A nanobody against the THD domain of human TNFSF4

A leucine projects from a strand in the THD domain of human tumor necrosis factor ligand superfamily member 4, and the starting design, a 117-residue nanobody, gathered its nonpolar side chains around it. Every structure here was computed rather than measured, and every effect on binding is a prediction drawn from the modelled interface.

Target sequence: QVSHRYPRIQSIKVQFTEYKKEKGFILTSQKEDEIMKVQNNSVIINCDGFYLISLKGYFSQEVNISLHYQKDEEPLFQLKKVRSVNSLMVASLTYKDKVYLNVTTDNTSLDDFHVNGGELILI

Starting nanobody: EVQLVESGGGLVQPGRSLTLSCAASGSTFDDVITGWYRQAPGKQRELVAAILDDDTGYADSVKGRFTISRDNAKNSIYLQMNSLRPEDTALYYCARIDLGDDILAYWGQGTQVTVSS

The predicted pose of the binder on its target:
Amino acid sequence: QVSHRYPRIQSIKVQFTEYKKEKGFILTSQKEDEIMKVQNNSVIINCDGFYLISLKGYFSQEVNISLHYQKDEEPLFQLKKVRSVNSLMVASLTYKDKVYLNVTTDNTSLDDFHVNGGELILI
Amino acid sequence: EVQLVESGGGLVQPGRSLTLSCAASGSTFDDVITGWYRQAPGKQRELVAAILDDDTGYADSVKGRFTISRDNAKNSIYLQMNSLRPEDTALYYCARIDLGDDILAYWGQGTQVTVSS
């Protein structure tokens, strides 16, 4: 009859389309009552565990993009000189880790930089 | 109704290989993450490997040893487990995660993998 059960699964779907030079990406979440929450351009992790992370987006210019969970640690994910990202990764995250995106360029201004279809999902 | 049926588990010696299979029934694999989780006695269920379109992700503890794959024609996903270690002992669950407006997870009943001398 029923061949599966729904253990509770924590997830957040975050859109990012707008980049501010001094603040980074503006992150928005569609649901206010999600357990993982957006604060200060980061996703705040509320539970230790292994997280499945999907990152998608199309960039208006060539950039270096990275995904971080702590400022002093190596990034979870990094691509250099790309115009898009469509990646799946697994990360071990801890309570109160802050997941955020960083973008840099080698020699190009980010003044007019924007993202189409920017989406970050943590599960 | 989505149904997931795992198979291929068993008792094996360290260093050996196993292939787990998961037969899925239901709709297409569009915007669907499929993958494998495992749960050892007394521990939380943890993500092992997942696939979305052509992208794969692996827990650090299995990178280089395990490979996830998908056969859309057979509506099946697989986990090739090489160089098995005692710490890989667990109940392995196939999972489907729909990424629509709501994120929904579906689970199989699990297949036991035991790695012991």

Numbering is sequential along each chain and follows no antibody scheme. That leucine, target Leu52, met binder Ile33, Leu47 and Ala50. The binder's CDR3 lay across target Ile9, Ser11, Ile121 and Ile123, with backbone hydrogen bonds to Lys13. Each candidate was made by swapping residues in the parent, the best design up to that point.

The first swap, p.Asp102Glu, lengthened a CDR3 side chain that formed a salt bridge with target Lys31. With it, the modelled complex seemed about as tightly bound as before. The glutamate paired with target Arg8 instead, suggesting that one basic partner could replace the other. The starting design remained the parent.

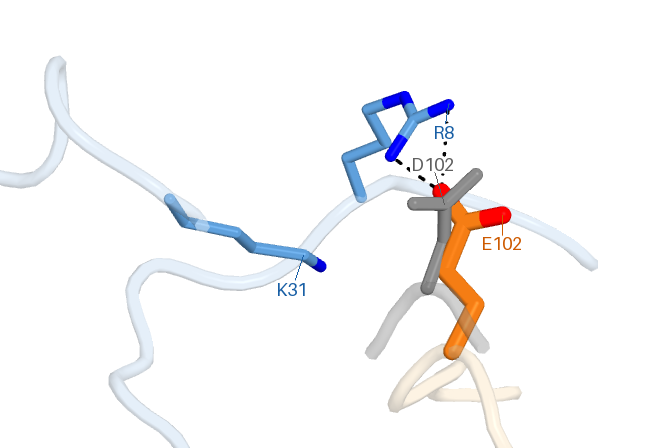
The p.Asp102Glu swap beside target Arg8 and Lys31, with the old side chain gray, the new one orange and target residues blue. Here and below, any dashes link polar atoms that lie close in one sampled model; the text goes by what most predictions agree on, which may be fewer bonds.

In p.Ala50Met/p.Ile103Val, the CDR2 alanine had rested on target Leu52 and the CDR3 isoleucine on target Ser11. Versus the parent, this candidate was predicted to bind far worse and was dropped. Methionine reached target Leu52, Leu88 and Val90, and valine added target Ile123, but the pose shifted and binder Leu99 lost its hydrogen bond to target Lys13. The bulkier methionine may have displaced the binder, although neither swap was tried alone.

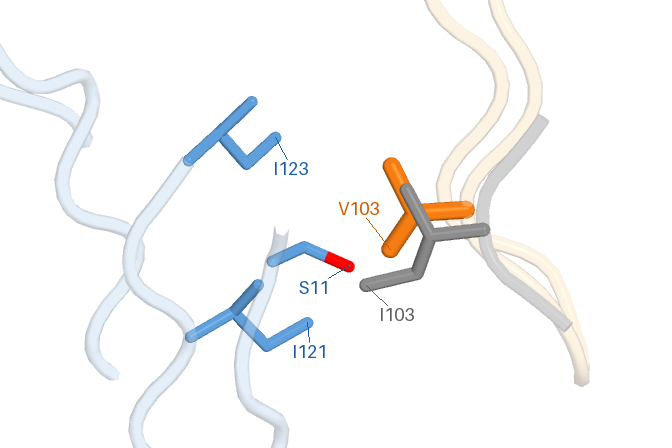
The p.Ile103Val swap with target Ser11, Ile121 and Ile123.

The pair p.Leu52Arg/p.Gly57Phe altered CDR2, where binder Leu52 had only grazed target Ser54, Lys56 and Leu88, and the glycine had scarcely reached target Leu88 and Val90. The binder bearing both outperformed the parent in prediction and replaced it. Arginine hydrogen-bonded to target Ser54 and formed a salt bridge with Glu119, despite lying against the like-charged Lys56. Phenylalanine covered target Leu88, Met89 and Val90. Nearby, binder Asp53 paired with target Lys56, and binder Asp55 bonded to target Asn86. Charge pairing and nonpolar burial probably contributed, in shares that could not be separated.

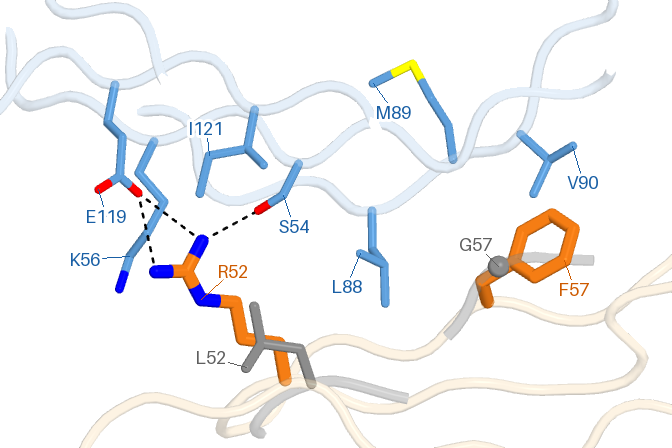
The p.Leu52Arg/p.Gly57Phe swaps among target Ser54, Lys56, Leu88, Met89, Val90 and Glu119.

Next, p.Ile33Val/p.Ala50Tyr shortened a CDR1 residue lying on target Leu52 and enlarged an alanine that now just brushed target Leu88. Carrying these swaps, the binder formed a far weaker predicted interaction than the parent. No reliable pose emerged, so contacts could not explain the loss. Both candidates that enlarged binder Ala50 fared badly, which hinted at limited room, though each carried another swap.

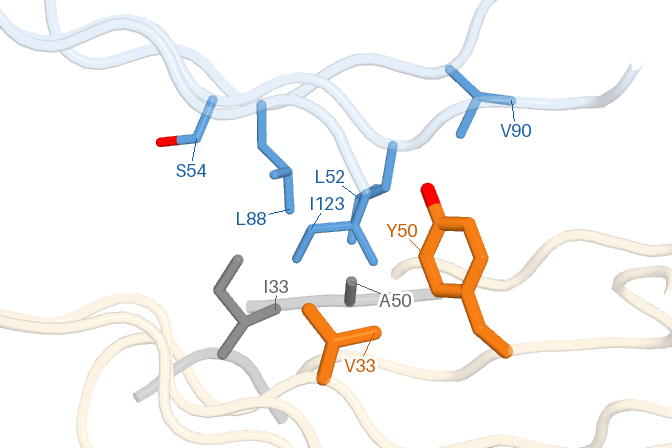
The p.Ile33Val/p.Ala50Tyr swaps near target Leu52, Leu88 and Val90.

The swap p.Ala105Arg replaced a CDR3 alanine in contact with target Ile9. Its computed outcome for engagement of the target was a slight improvement, and it was carried forward. Arginine kept that contact and made a main-chain hydrogen bond with target Pro7, while binder Ile103 reached target Ile123. With no new salt bridge, the gain may have reflected a small settling of the loop.

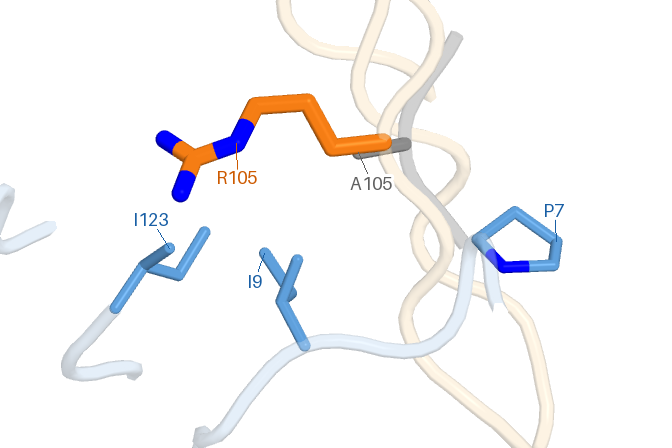
The p.Ala105Arg swap with target Pro7, Ile9 and Ile123.

That arginine, bonded to target Pro7 and resting on Ile9, was then exchanged in p.Arg105Met. With methionine, the modelled complex seemed about as tightly bound, and the parent stayed. The pose shifted and the hydrogen bond disappeared, but contact with target Ile9 survived, and binder Glu1 and Tyr106 met target Arg5. A positive charge was apparently dispensable here.

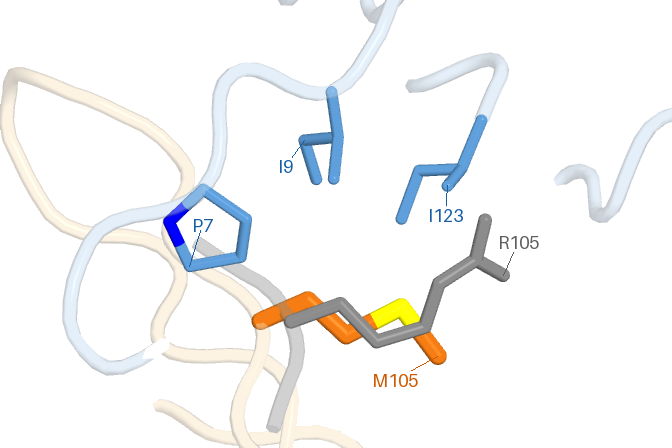
The p.Arg105Met swap with target Pro7, Ile9 and Ile123.

The swap p.Asp102Glu recurred in the current parent, whose aspartate still paired with target Lys31. This candidate was predicted to bind about as well as the parent and was not kept. Glutamate again turned to target Arg8, supporting the idea that either salt bridge would serve.

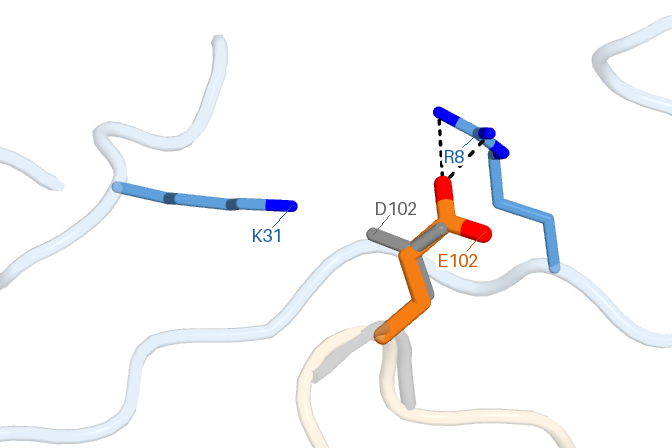
The p.Asp102Glu swap with target Arg8 and Lys31.

In p.Arg105Ile, a branched side chain replaced the arginine that met target Pro7 and Ile9. The binder bearing it underperformed the parent in prediction. Isoleucine still touched target Ile9, but its backbone bonded to target Tyr6, and the salt bridges from binder Asp53 and Asp102 to target Lys56 and Lys31 were lost. Since methionine had been tolerated, branching near the backbone was a likelier cause than lost charge.

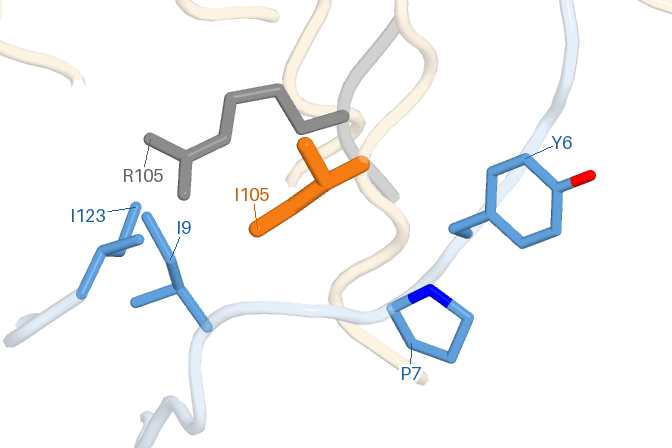
The p.Arg105Ile swap beside target Tyr6, Pro7 and Ile9.

The pair p.Asp55Gly/p.Phe57Val removed a side chain lying against target Asn86 and shrank the one covering target Leu88, Met89 and Val90. Carrying both, the binder formed a weaker predicted interaction than the parent. Valine reached the same patch, glycine only skimmed target Leu88, and binder Asp53 lost its salt bridge to target Lys56. Valine may have buried less surface than the ring, but its effect was not isolated.

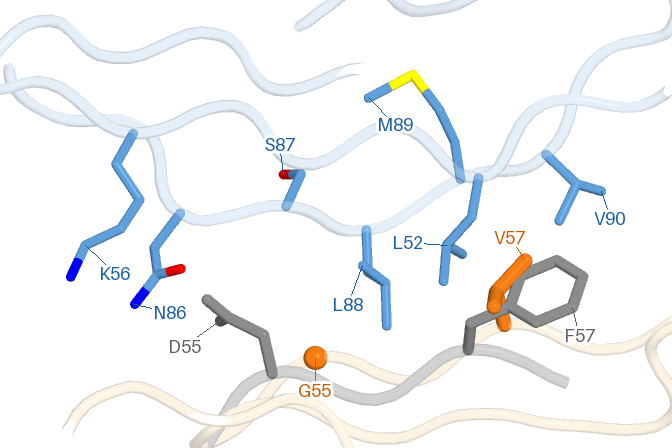
The p.Asp55Gly/p.Phe57Val swaps near target Lys56, Asn86, Leu88, Met89 and Val90.

The swap p.Asp101Gln neutralized a CDR3 aspartate in marginal contact with target Lys31. The computed outcome for engagement was essentially no change, and the parent stood. Glutamine found no steady partner, so this position probably contributed little.

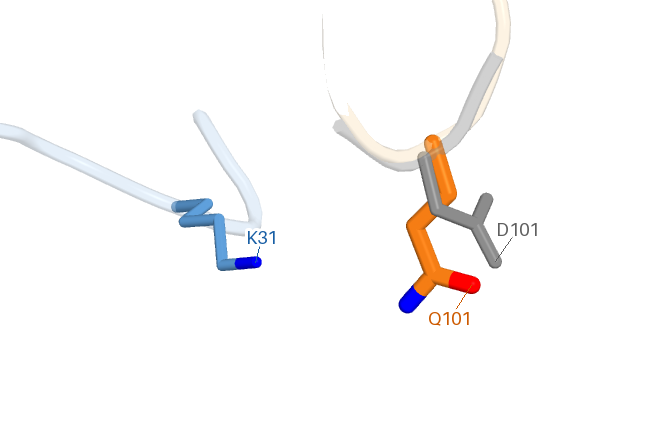
The p.Asp101Gln swap near target Lys31.

In p.Asp55Asn/p.Phe57His, the outgoing aspartate had touched target Asn86, and the phenylalanine target Leu88, Met89 and Val90. With these swaps, the modelled complex seemed about as tightly bound, and neither was kept. Asparagine hydrogen-bonded to target Asn86 and histidine covered the nonpolar patch, while binder Asp53 lost its salt bridge. Another flat ring appeared acceptable, although the new bonds may have masked a cost.

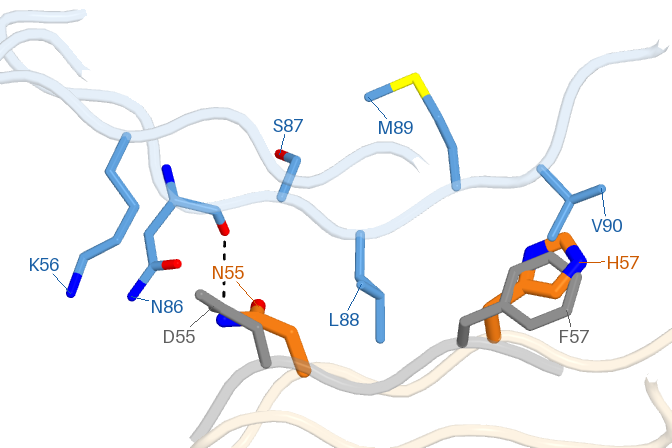
The p.Asp55Asn/p.Phe57His swaps with target Asn86, Leu88, Met89 and Val90.

The swap p.Arg52His replaced the arginine that engaged target Ser54, Lys56 and Glu119. Versus the parent, it was predicted to bind slightly worse. Histidine kept the bond to target Ser54 and lay against Lys56 and Leu88, but made no salt bridge with Glu119. That loss plausibly explained the decline, perhaps softened by a new pairing of binder Asp31 with target Lys56.

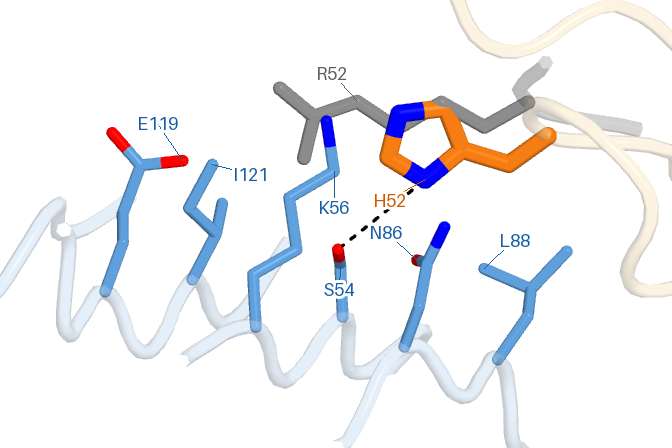
The p.Arg52His swap among target Ser54, Lys56, Leu88 and Glu119.

In p.Leu104Ile, an isomer replaced the CDR3 leucine resting on target Pro7 and Arg8. The binder bearing it performed much like the parent in prediction and was set aside. Isoleucine only brushed target Tyr6, Pro7 and Arg8, and binder Asp102 switched from target Lys31 to Arg8. Close packing at this position seemed unnecessary.

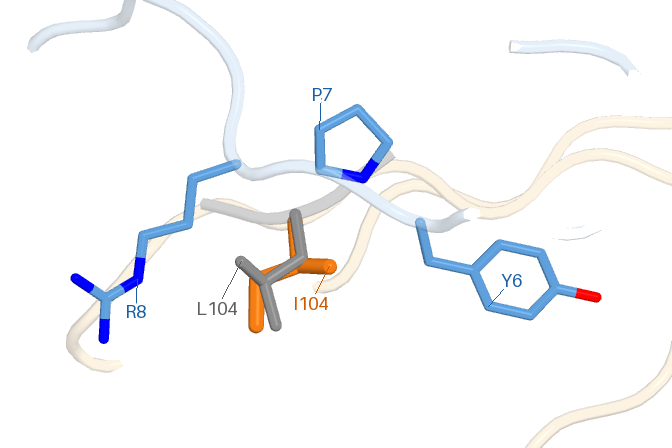
The p.Leu104Ile swap beside target Tyr6, Pro7 and Arg8.

The pair p.Leu99Trp/p.Tyr106Val also fell in CDR3. The leucine had lain on target Ile121 with its backbone bonded to Lys13, whereas the tyrosine hardly reached target Pro7. Carrying both swaps, the binder formed a far weaker predicted interaction than the parent and could not be placed reliably. Tryptophan may have been too large for the leucine's seat, but no contacts were available to confirm this or to clear the valine.

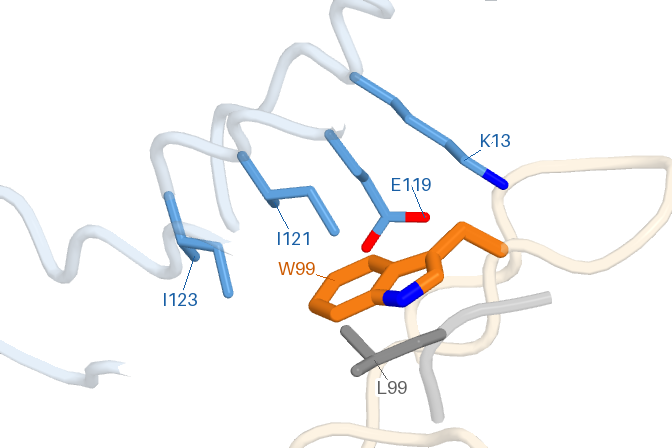
The p.Leu99Trp swap near target Lys13, Glu119, Ile121 and Ile123.

In p.Arg52Asp/p.Ile103His, the arginine had paired with target Glu119, and the isoleucine had touched target Ile9, Ser11 and Ile123, with a main-chain bond to Ile9. The computed outcome for engagement was a large loss, with no dependable pose. An acid facing target Glu119 could have been repelled, and histidine could have fitted poorly among nonpolar neighbors; either might have sufficed.

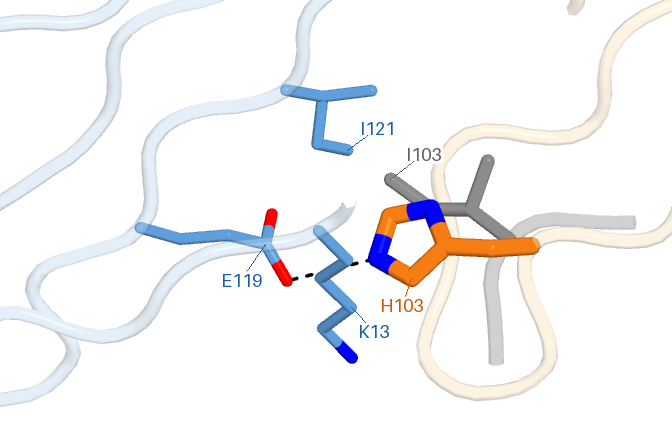
The p.Ile103His swap near target Lys13, Glu119 and Ile121, with the old binder laid onto the new pose.

The swaps p.Asp55Gly/p.Thr56Ile changed adjacent CDR2 residues, the aspartate lying against target Asn86 and the threonine grazing target Leu88. With them, the modelled complex seemed more tightly bound, and this candidate became the parent. Neither new residue made more than a glancing contact, but binder Asp54 gained a hydrogen bond to target Asn86. The loop may have adopted a more favorable shape, though neither swap could be credited alone. Glycine's presence here also pointed to valine as the likelier liability in p.Asp55Gly/p.Phe57Val.

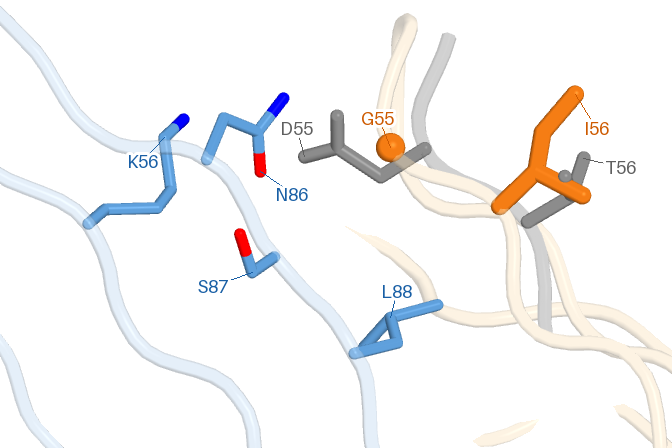
The p.Asp55Gly/p.Thr56Ile swaps with target Lys56, Asn86, Ser87 and Leu88.

The swap p.Phe57Arg put a charged side chain in place of the ring over target Leu88, Met89 and Val90. Versus the new parent, it was predicted to bind worse. Arginine retained target Leu88 and Met89 but missed Val90, and binder Asp54 lost its bond to target Asn86. A flexible, charged group was probably a poorer cover for this nonpolar patch.

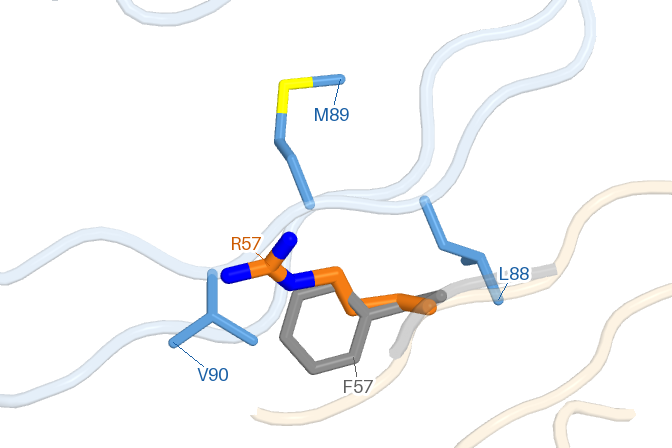
The p.Phe57Arg swap with target Leu88, Met89 and Val90.

In p.Leu104Ile/p.Arg105Ala, the leucine had rested on target Pro7 and Arg8, and the arginine, by now without its main-chain bond, on target Ile9. The binder bearing both performed like the parent in prediction and was not kept. Isoleucine moved to target Arg5, while alanine touched target Ile9 and bonded through its backbone to Tyr6. Arginine's earlier slight advantage thus seemed to depend on context.

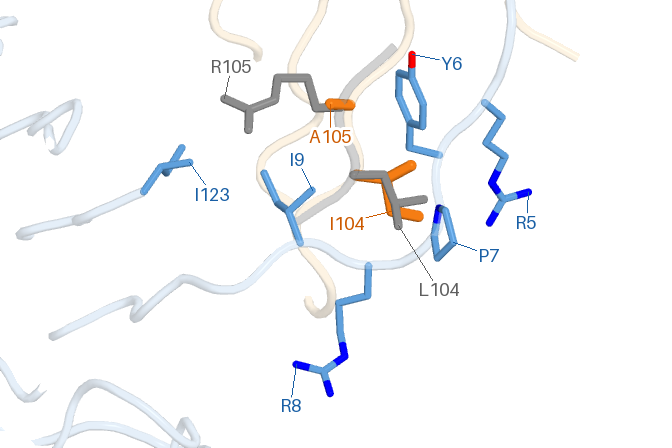
The p.Leu104Ile/p.Arg105Ala swaps along target Arg5, Tyr6, Pro7, Arg8 and Ile9.

The best design overall carried p.Leu52Arg/p.Asp55Gly/p.Thr56Ile/p.Gly57Phe/p.Ala105Arg. It had a confidently modelled interface and was predicted to bind far better than the starting nanobody.

Final sequence: EVQLVESGGGLVQPGRSLTLSCAASGSTFDDVITGWYRQAPGKQRELVAAIRDDGIFYADSVKGRFTISRDNAKNSIYLQMNSLRPEDTALYYCARIDLGDDILRYWGQGTQVTVSS

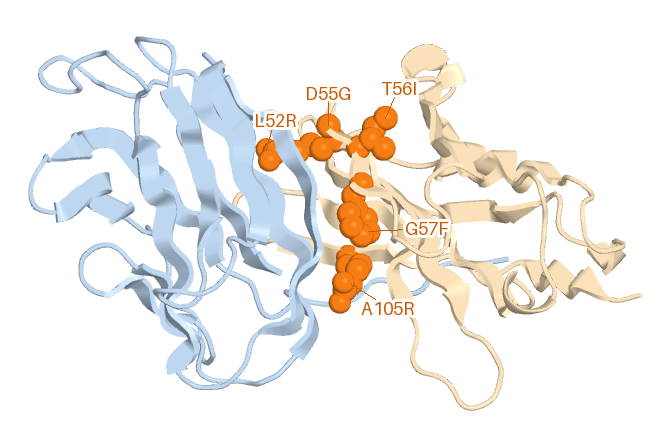
The whole final complex, with the target pale blue, the binder pale orange and side chains that differ from the start as orange spheres.

In CDR2, the predictions favored an arginine at binder position 52, reaching target Ser54 and Glu119, and a flat ring at 57, covering target Leu88, Met89 and Val90. Between them, binder Asp53 and Asp54 engaged target Lys56 and Asn86, and binder Gly55 with Ile56 was preferred as a pair. In CDR3, the best design retained aliphatic residues at 97, 99 and 103 against target Ile123, Ile121 and Ile9, along with backbone bonds to target Lys13. Either acid served at binder position 102, positions 101 and 104 tolerated the swaps tried, and 105 accepted arginine, methionine or alanine.

The predictions disfavored arginine at binder position 57, isoleucine at 105 and, slightly, histidine at 52. The largest losses accompanied bulky residues at 50 or 99, or an acid at 52 together with histidine at 103. Those choices are best avoided, with the caution that each was seen only in a paired swap.